Q: What surface of the target does this minibinder cover? The target is a carboxymuconolactone decarboxylase-like domain-containing protein from Actinomycetes.

Target sequence: MTSRRPMSATTSEGCQMNGTNDGEATPPPTVSRRDRGIAAYARIFALPEQEVPAAFAELVGPEFAEEALQAAGGAGWWHPALTARDRSIAIITALACQGVADKRLRTHVRLGMRHGLDQDALTALAALLAGYIGYPRASITMETIKDEYAHTDRTEP

Starting binder: MRKRISLEEAERLAGLSETKARIFRARMEENSDENPDRAIDFFFELFGGASEEGIEALKEYYRR

Backbone model:
């Protein structure tokens, strides 16, 4: 946490840390699961965190978006035993297994690229998956990967 | 040949509500290193709801 803004003293922050004091005290704020969910969706949507709740609500309505933000704050997205790259592999695999071929697959291919999956890694993933989900669905995944890299290759200086 | 229009006019042509226009601008700033045409295309892939005329007007605005 970069508290480059001067801390003005009160502890309205995060969880468990506070306590105590004055009086009377009290405790503390809870861990902000929601804020971790917002951070996950900021990466997914490539948006600043401040705009995530509104953007998600525009897509799916505020009630569904709030449930999804709370879920994304949990261990599935943030447990340290998996890297961000590992999670992108798992998510792309899950979408490919379901035959997803729209913006949701493209979003996670793009996120996976930001998490370090280069074209060779994503191609190897699609080839591996073909043995488990069949070539029709694996080809959808491969087409999305190829299309995303074609745009990148054509626009790089 | 299209005459130059303001960002707000292009956003209206693209069908963006005031809220979506705010989100659109924030996303363009967050991704200012991406080619603007691709960033605009992907925004409307994600959030939907645009005319080709409006999308092209936005692309013309950001190509400066």
């Amino acid at each position: 946490m970069t508290s480059r803004r001067p801390m003005s003293a009160t502890t309205s922050e995060g969880c468990q840390m506070n306590g105590t004091n004055d009086g009377e005290a009290t405790p503390p704020p809870t861990v902000s699961r929601r804020d971790r969910g917002i951070a996950a969706y900021a990466r997914i949507f490539a948006l600043p965190e401040q705009e995530v709740p509104a953007a998600f609500a525009e897509l799916v309505g505020p009630e569904f978006a709030e449930e999804a933000l709370q879920a994304a704050g949990g261990a599935g997205w943030w447990h340290p035993a998996l890297t961000a790259r590992d999670r992108s592999i798992a998510i792309i695999t899950a979408l490919a297994c379901q035959g997803v071929a729209d913006k949701r697959l493209r979003t996670h291919v793009r996120l996976g690229m930001r998490h370090g999956l280069d074209q060779d890694a994503l191609t190897a993933l699609a080839a591996l998956l073909a043995g488990y989900i069949g070539y029709p669905r694996a080809s959808i995944t491969m087409e999305t990967i190829k299309d995303e890299y074609a745009h990148t290759d054509r626009t790089e200086p | 040949m299209r005459k130059r229009i303001s960002l707000e006019e292009a956003e209206r042509l693209a069908g963006l509500s005031e809220t979506k226009a705010r989100i659109f601008r924030a996303r363009m700033e967050e991704n200012s290193d991406e080619n603007p045409d691709r960033a605009i295309d992907f925004f409307f892939e994600l959030f939907g709801g645009a005319s080709e005329e409006g999308i092209e007007a936005l692309k013309e605005y950001y190509r400066r």

A: Binder helix 2 lies along a largely hydrophobic stretch, from target F45 to L59. Helix 3 meets the target's basic K103, R106 and R110 and reaches its H151. All structures and outcomes here are computed, so each verdict reflects a prediction rather than an experiment.

Q: With the starting binder as the working design, is the I23T+N35E variant predicted to bind less well?

A: Yes, far less well. I23, on helix 2, nestles against target L47, A54 and A55, while threonine reaches only L47. E35, in a loop, settles against target T155. The smaller, more polar threonine probably leaves the hydrophobic patch poorly covered, though neither swap is tested alone.

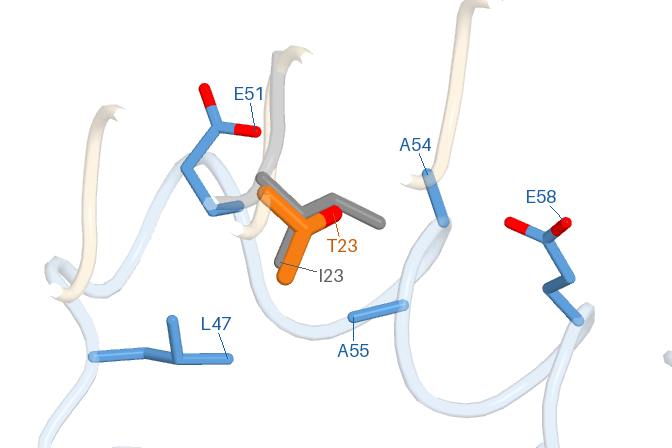
I23T, with the old side chain gray, the new one orange, and target L47, A54 and A55 blue. In every panel, a dashed line is a polar contact in that particular model; the text goes by what most predictions agree on, which may be fewer bonds.

Q: Is R27V+E45Q expected to make the binder stickier?

A: No, much less sticky. R27, on helix 2, hydrogen-bonds to the backbone of target F45, and E45, on helix 3, forms a salt bridge with target R106. Valine's side chain cannot hydrogen-bond and glutamine is uncharged, but the variant cannot be placed reliably, so the cause is uncertain.

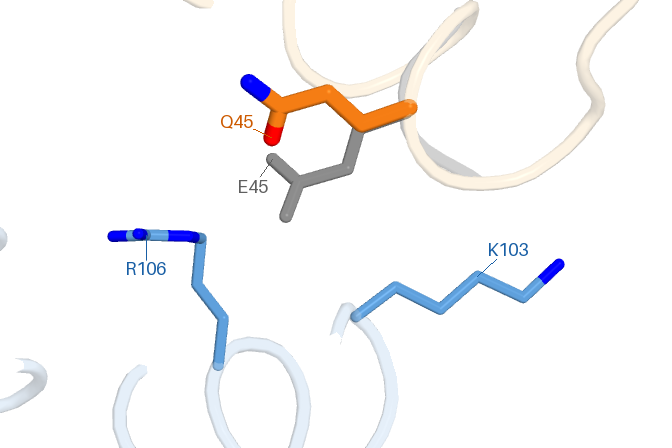
E45Q near target K103 and R106, overlaid on the earlier pose.

Q: Is predicted binding preserved, improved or reduced following K20R+E45Y?

A: Greatly reduced. K20, on helix 2, rests against target E58, and the variant's own contacts are unknown because it finds no dependable position. Tyrosine cannot replace the salt bridge to target R106, which may contribute.

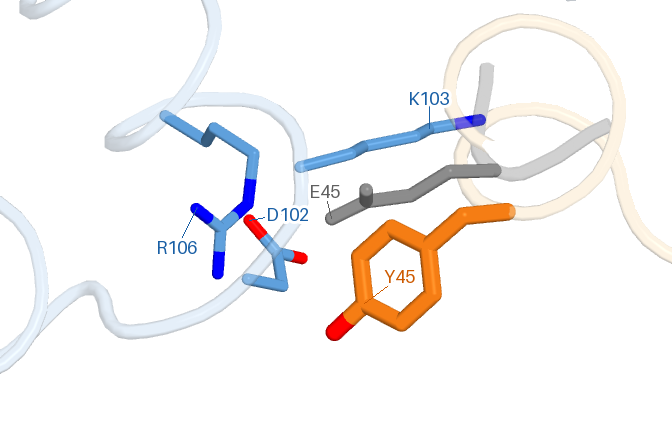
E45Y near target D102, K103 and R106, overlaid on the earlier pose.

Q: Is E45D+L46M a predicted upgrade?

A: Yes, and it becomes the working design. The shorter aspartate leaves target K103 but pairs with target R110 as well as R106. M46 keeps the backbone hydrogen bond to target K103, and its flexible side chain reaches target F45. Either gain might outweigh losses elsewhere, including binder E34's salt bridge to target R110.

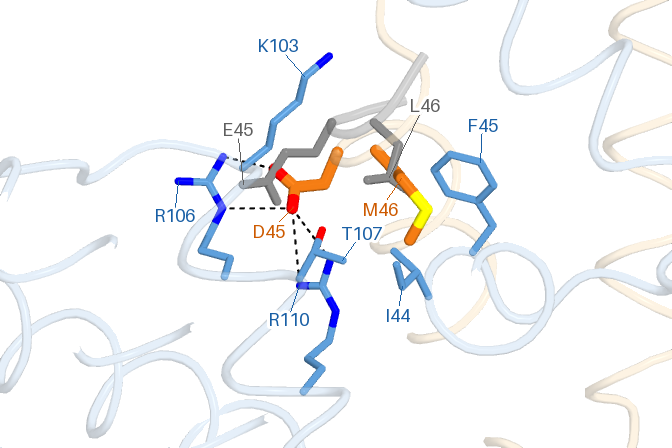
E45D+L46M among target F45, K103, R106 and R110.

Q: Which prediction fits E30K+F42N: beneficial, detrimental or neutral?

A: Beneficial, so both swaps join the working design. On helix 2, K30 adds target A46 to the L47 and P48 that glutamate touches. On helix 3, N42 keeps phenylalanine's contact with target R110 but leaves target H151. Lysine's long chain may cover the target loop better, or a small polar residue may suit the arginine.

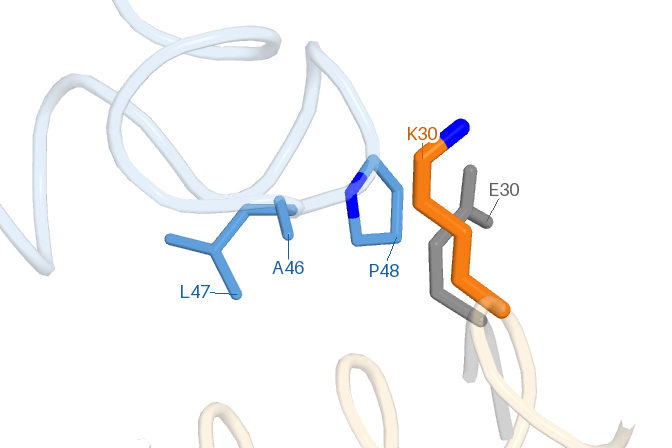
E30K beside target A46, L47 and P48.

Q: Is the N31D+M46Q variant predicted to bind less well than the working design?

A: Yes, less well. N31, on helix 2, hydrogen-bonds to the backbone of target A46, which aspartate, lacking a side-chain donor, only grazes. Q46 retains methionine's contacts and adds a hydrogen bond to target I44's backbone, apparently without compensating.

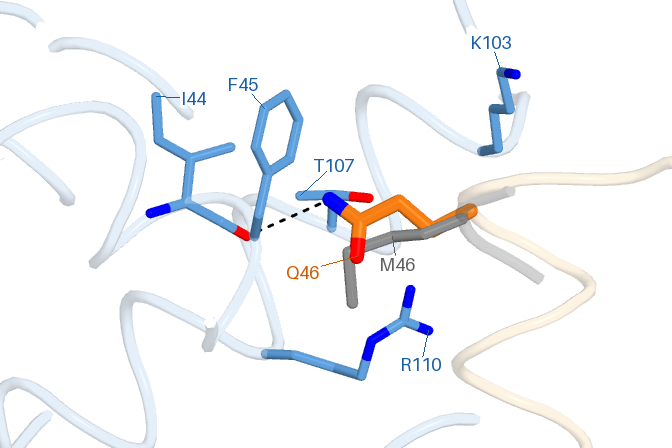
M46Q among target I44, F45 and K103.

Q: Should we expect I23R+D41L to make the binder stickier?

A: No, far less sticky. Arginine loses isoleucine's hold on target L47, A54 and A55, and the binder shifts. D41, on helix 3, only brushes target H151, and leucine finds no stable partner. A long, charged side chain on the hydrophobic patch is the likelier problem.

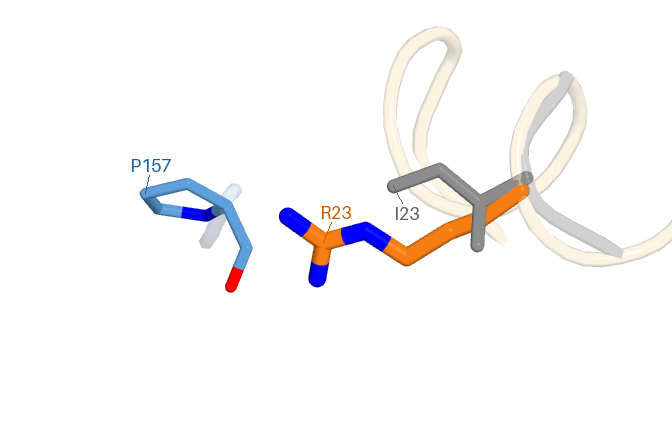
I23R with target P157, the old binder overlaid on the new pose.

Q: Does N35T+F47Y preserve, improve or reduce modelled binding?

A: It reduces it sharply. Position 35 has little contact to lose. F47, on helix 3, sits against target F45, A55 and L59; tyrosine hydrogen-bonds to the backbone of A55 but leaves F45. Binder N31 also loses its bond to target A46, so accommodating the hydroxyl may disturb the surrounding fit.

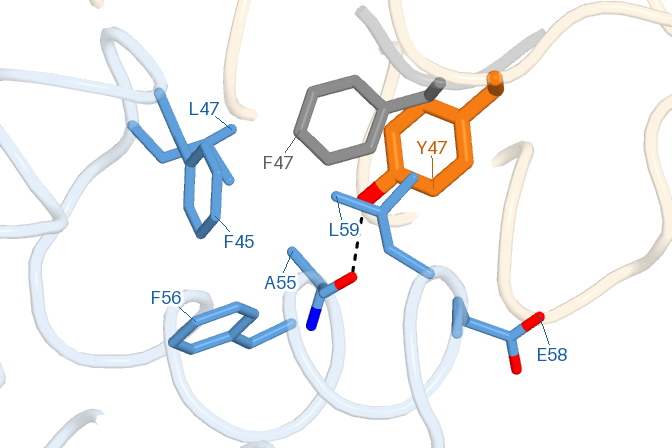
F47Y among target F45, A55 and L59.

Q: Is N42F+D45Q an upgrade in the predictions?

A: No, a large downgrade. Restoring F42 adds contact with target R106, but neutral Q45 forfeits the salt bridges to target R106 and R110. The extra packing seems a poor substitute for charge pairing, even with binder E34 bridging to target R110 again.

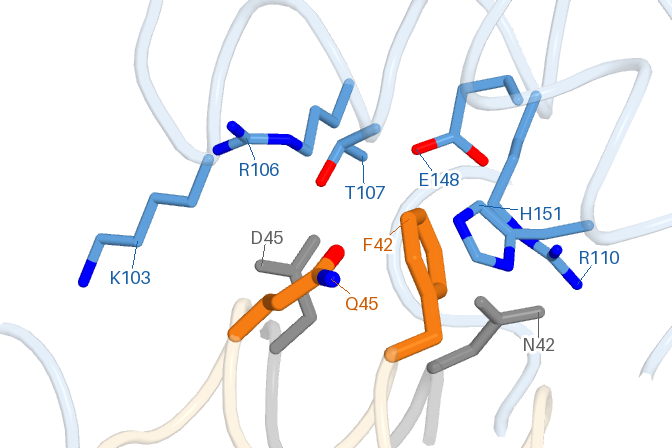
N42F+D45Q near target K103, R106 and R110.

Q: Is R27I+D45W computed to be beneficial, detrimental or neutral?

A: Strongly detrimental. The swaps remove the side chains that bond to target F45's backbone and pair with target R106 and R110. That is a plausible cause, but the variant's placement is too uncertain to show new contacts.

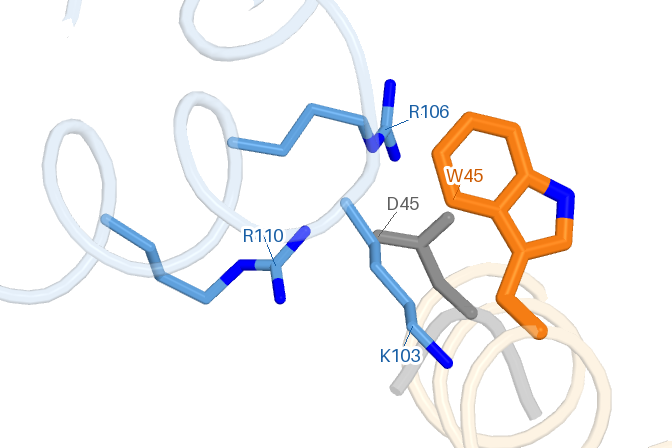
D45W near target K103, R106 and R110.

Q: Is the K20T+D45E variant expected to bind less well?

A: Yes, much less well. Threonine loses lysine's contact with target E58, yet glutamate keeps the salt bridges to target R106 and R110 and also touches target K103. The contacts don't explain so large a drop.

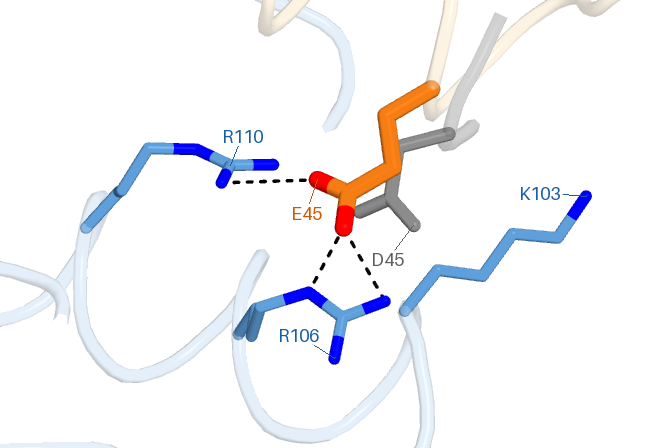
D45E beside target K103, R106 and R110.

Q: Is I23L+D41Y predicted to make the binder stickier?

A: No, about unchanged, so the working design stays. Leucine keeps target A55 and trades target L47 and A54 for E51. Y41 leans on target H151, while binder R38 loses that contact. Gains and losses may cancel.

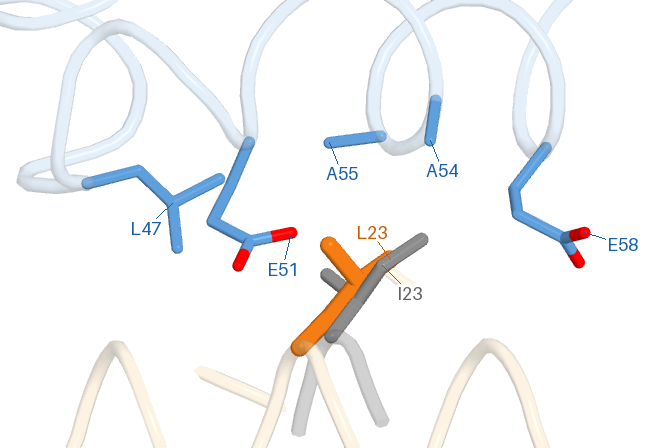
I23L among target L47, E51, A54 and A55.

Q: Following R27I+R38S, is computed binding preserved, improved or reduced?

A: Greatly reduced. I27 touches only target L47, losing arginine's contact with target A46 and its bond to target F45's backbone. On helix 3, R38 lies against target H151 and hydrogen-bonds to target T152, whereas serine scarcely reaches either. Both helices appear to loosen.

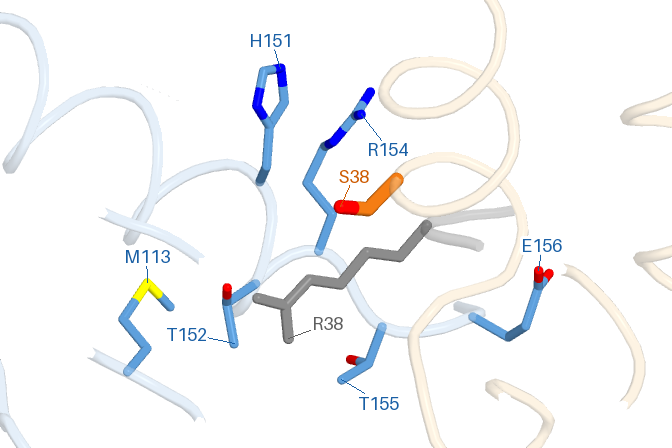
R38S near target H151, T152 and R154.

Q: Do the predictions make R27Y+R38S an upgrade?

A: Yes, and it becomes the working design. Y27 lacks arginine's hydrogen bond but covers target A46 and L47. S38 now hydrogen-bonds to target H151, which binder D41 also meets, and binder F47 gains target L47. Only position 27 differs from the previous variant, so tyrosine is favored over isoleucine, perhaps because its ring spans the loop. Its advantage over arginine can't be separated from R38S.

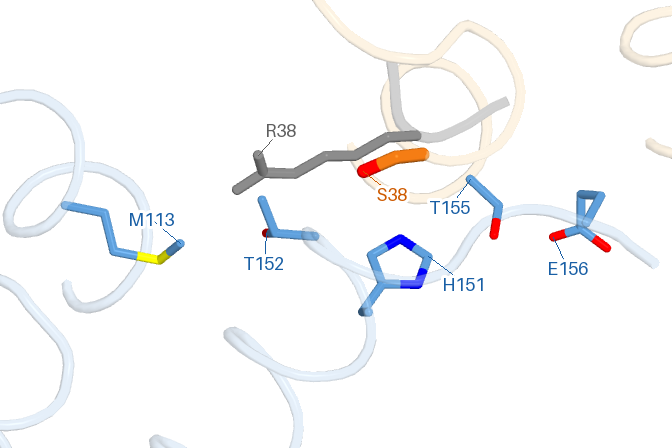
R38S beside target H151 and T152.

Q: Choose a predicted label for N31T+D45S: beneficial, detrimental or neutral.

A: Strongly detrimental. T31 loses the hydrogen bond to target A46's backbone, and S45 loses the salt bridges to target R106 and R110. Binder M46's backbone bond to target K103 goes too. These short, uncharged side chains probably cannot hold the same partners.

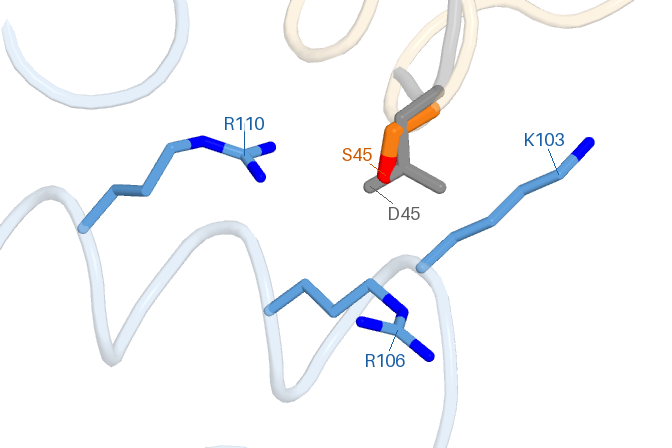
D45S near target K103, R106 and R110.

Q: As modelled, does the Y27I+M46W variant bind less well?

A: Yes, far less well. Y27 covers target A46 and L47, and M46 touches target F45, but no trustworthy arrangement emerges for their replacements. Isoleucine may again cover too little, and tryptophan may be too bulky.

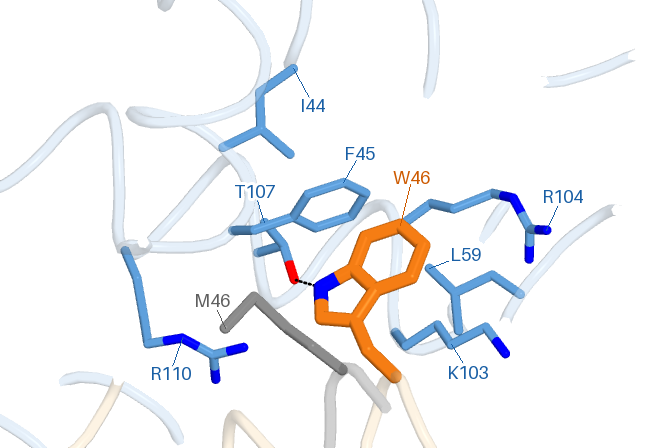
M46W among target F45, K103 and T107.

Q: Would you expect I23Y+N42W to make the binder stickier?

A: No, much less sticky. Y23 leaves target A54 and hydrogen-bonds to target E58, while W42 adds target H151 and a hydrogen bond to target E148. However, binder K30 loses target A46 and P48, and D45 loses its bridge to target R110. The larger rings may push established contacts apart.

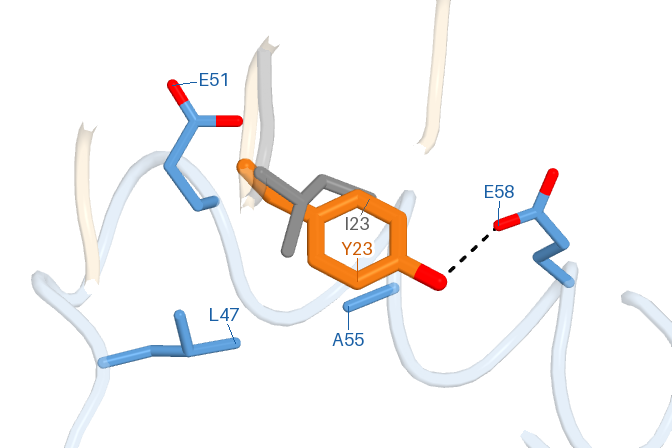
I23Y near target L47, E51, A55 and E58, the old binder overlaid on the new pose.

Q: Which design comes out best overall?

A: The one carrying R27Y+E30K+R38S+F42N+E45D+L46M. It is predicted to bind far better than the start, with a confidently modelled interface.

Final binder: MRKRISLEEAERLAGLSETKARIFRAYMEKNSDENPDSAIDNFFDMFGGASEEGIEALKEYYRR

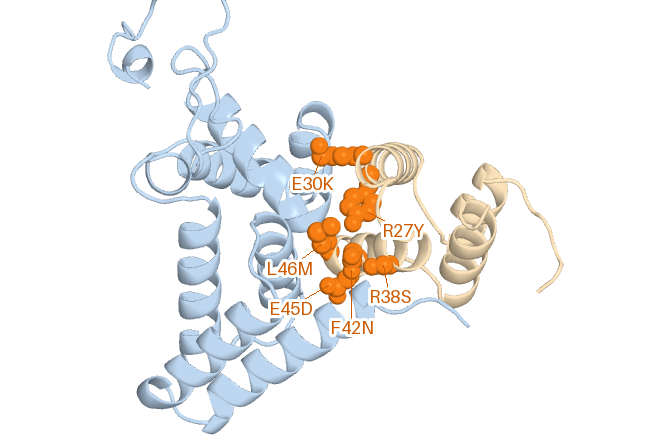
The final complex, with the target pale blue, the binder pale orange and side chains changed from the start as orange spheres.

Q: What does this target want from a binder?

A: Over the target's hydrophobic stretch, the predictions favor a medium aliphatic residue at binder position 23, phenylalanine at 47 and methionine at 46. Along the target's A46 to P48 loop, they favor tyrosine at 27, lysine at 30 and asparagine at 31 to donate a hydrogen bond. Binder R22 pairs with target E51 and A26 sits nearby, though neither is varied.

Facing target R106 and R110, they favor a short acid, aspartate, at binder position 45, with small polar residues at 42 and, beside target H151, at 38.

They argue against polar, charged or bulky residues at 23, beta-branched ones at 27, an added hydroxyl at 47, and replacing N31 or D45. Because the swaps come in pairs, most of these preferences are inferences, but new hydrogen bonds repeatedly fail to rescue variants that disturb the established contacts.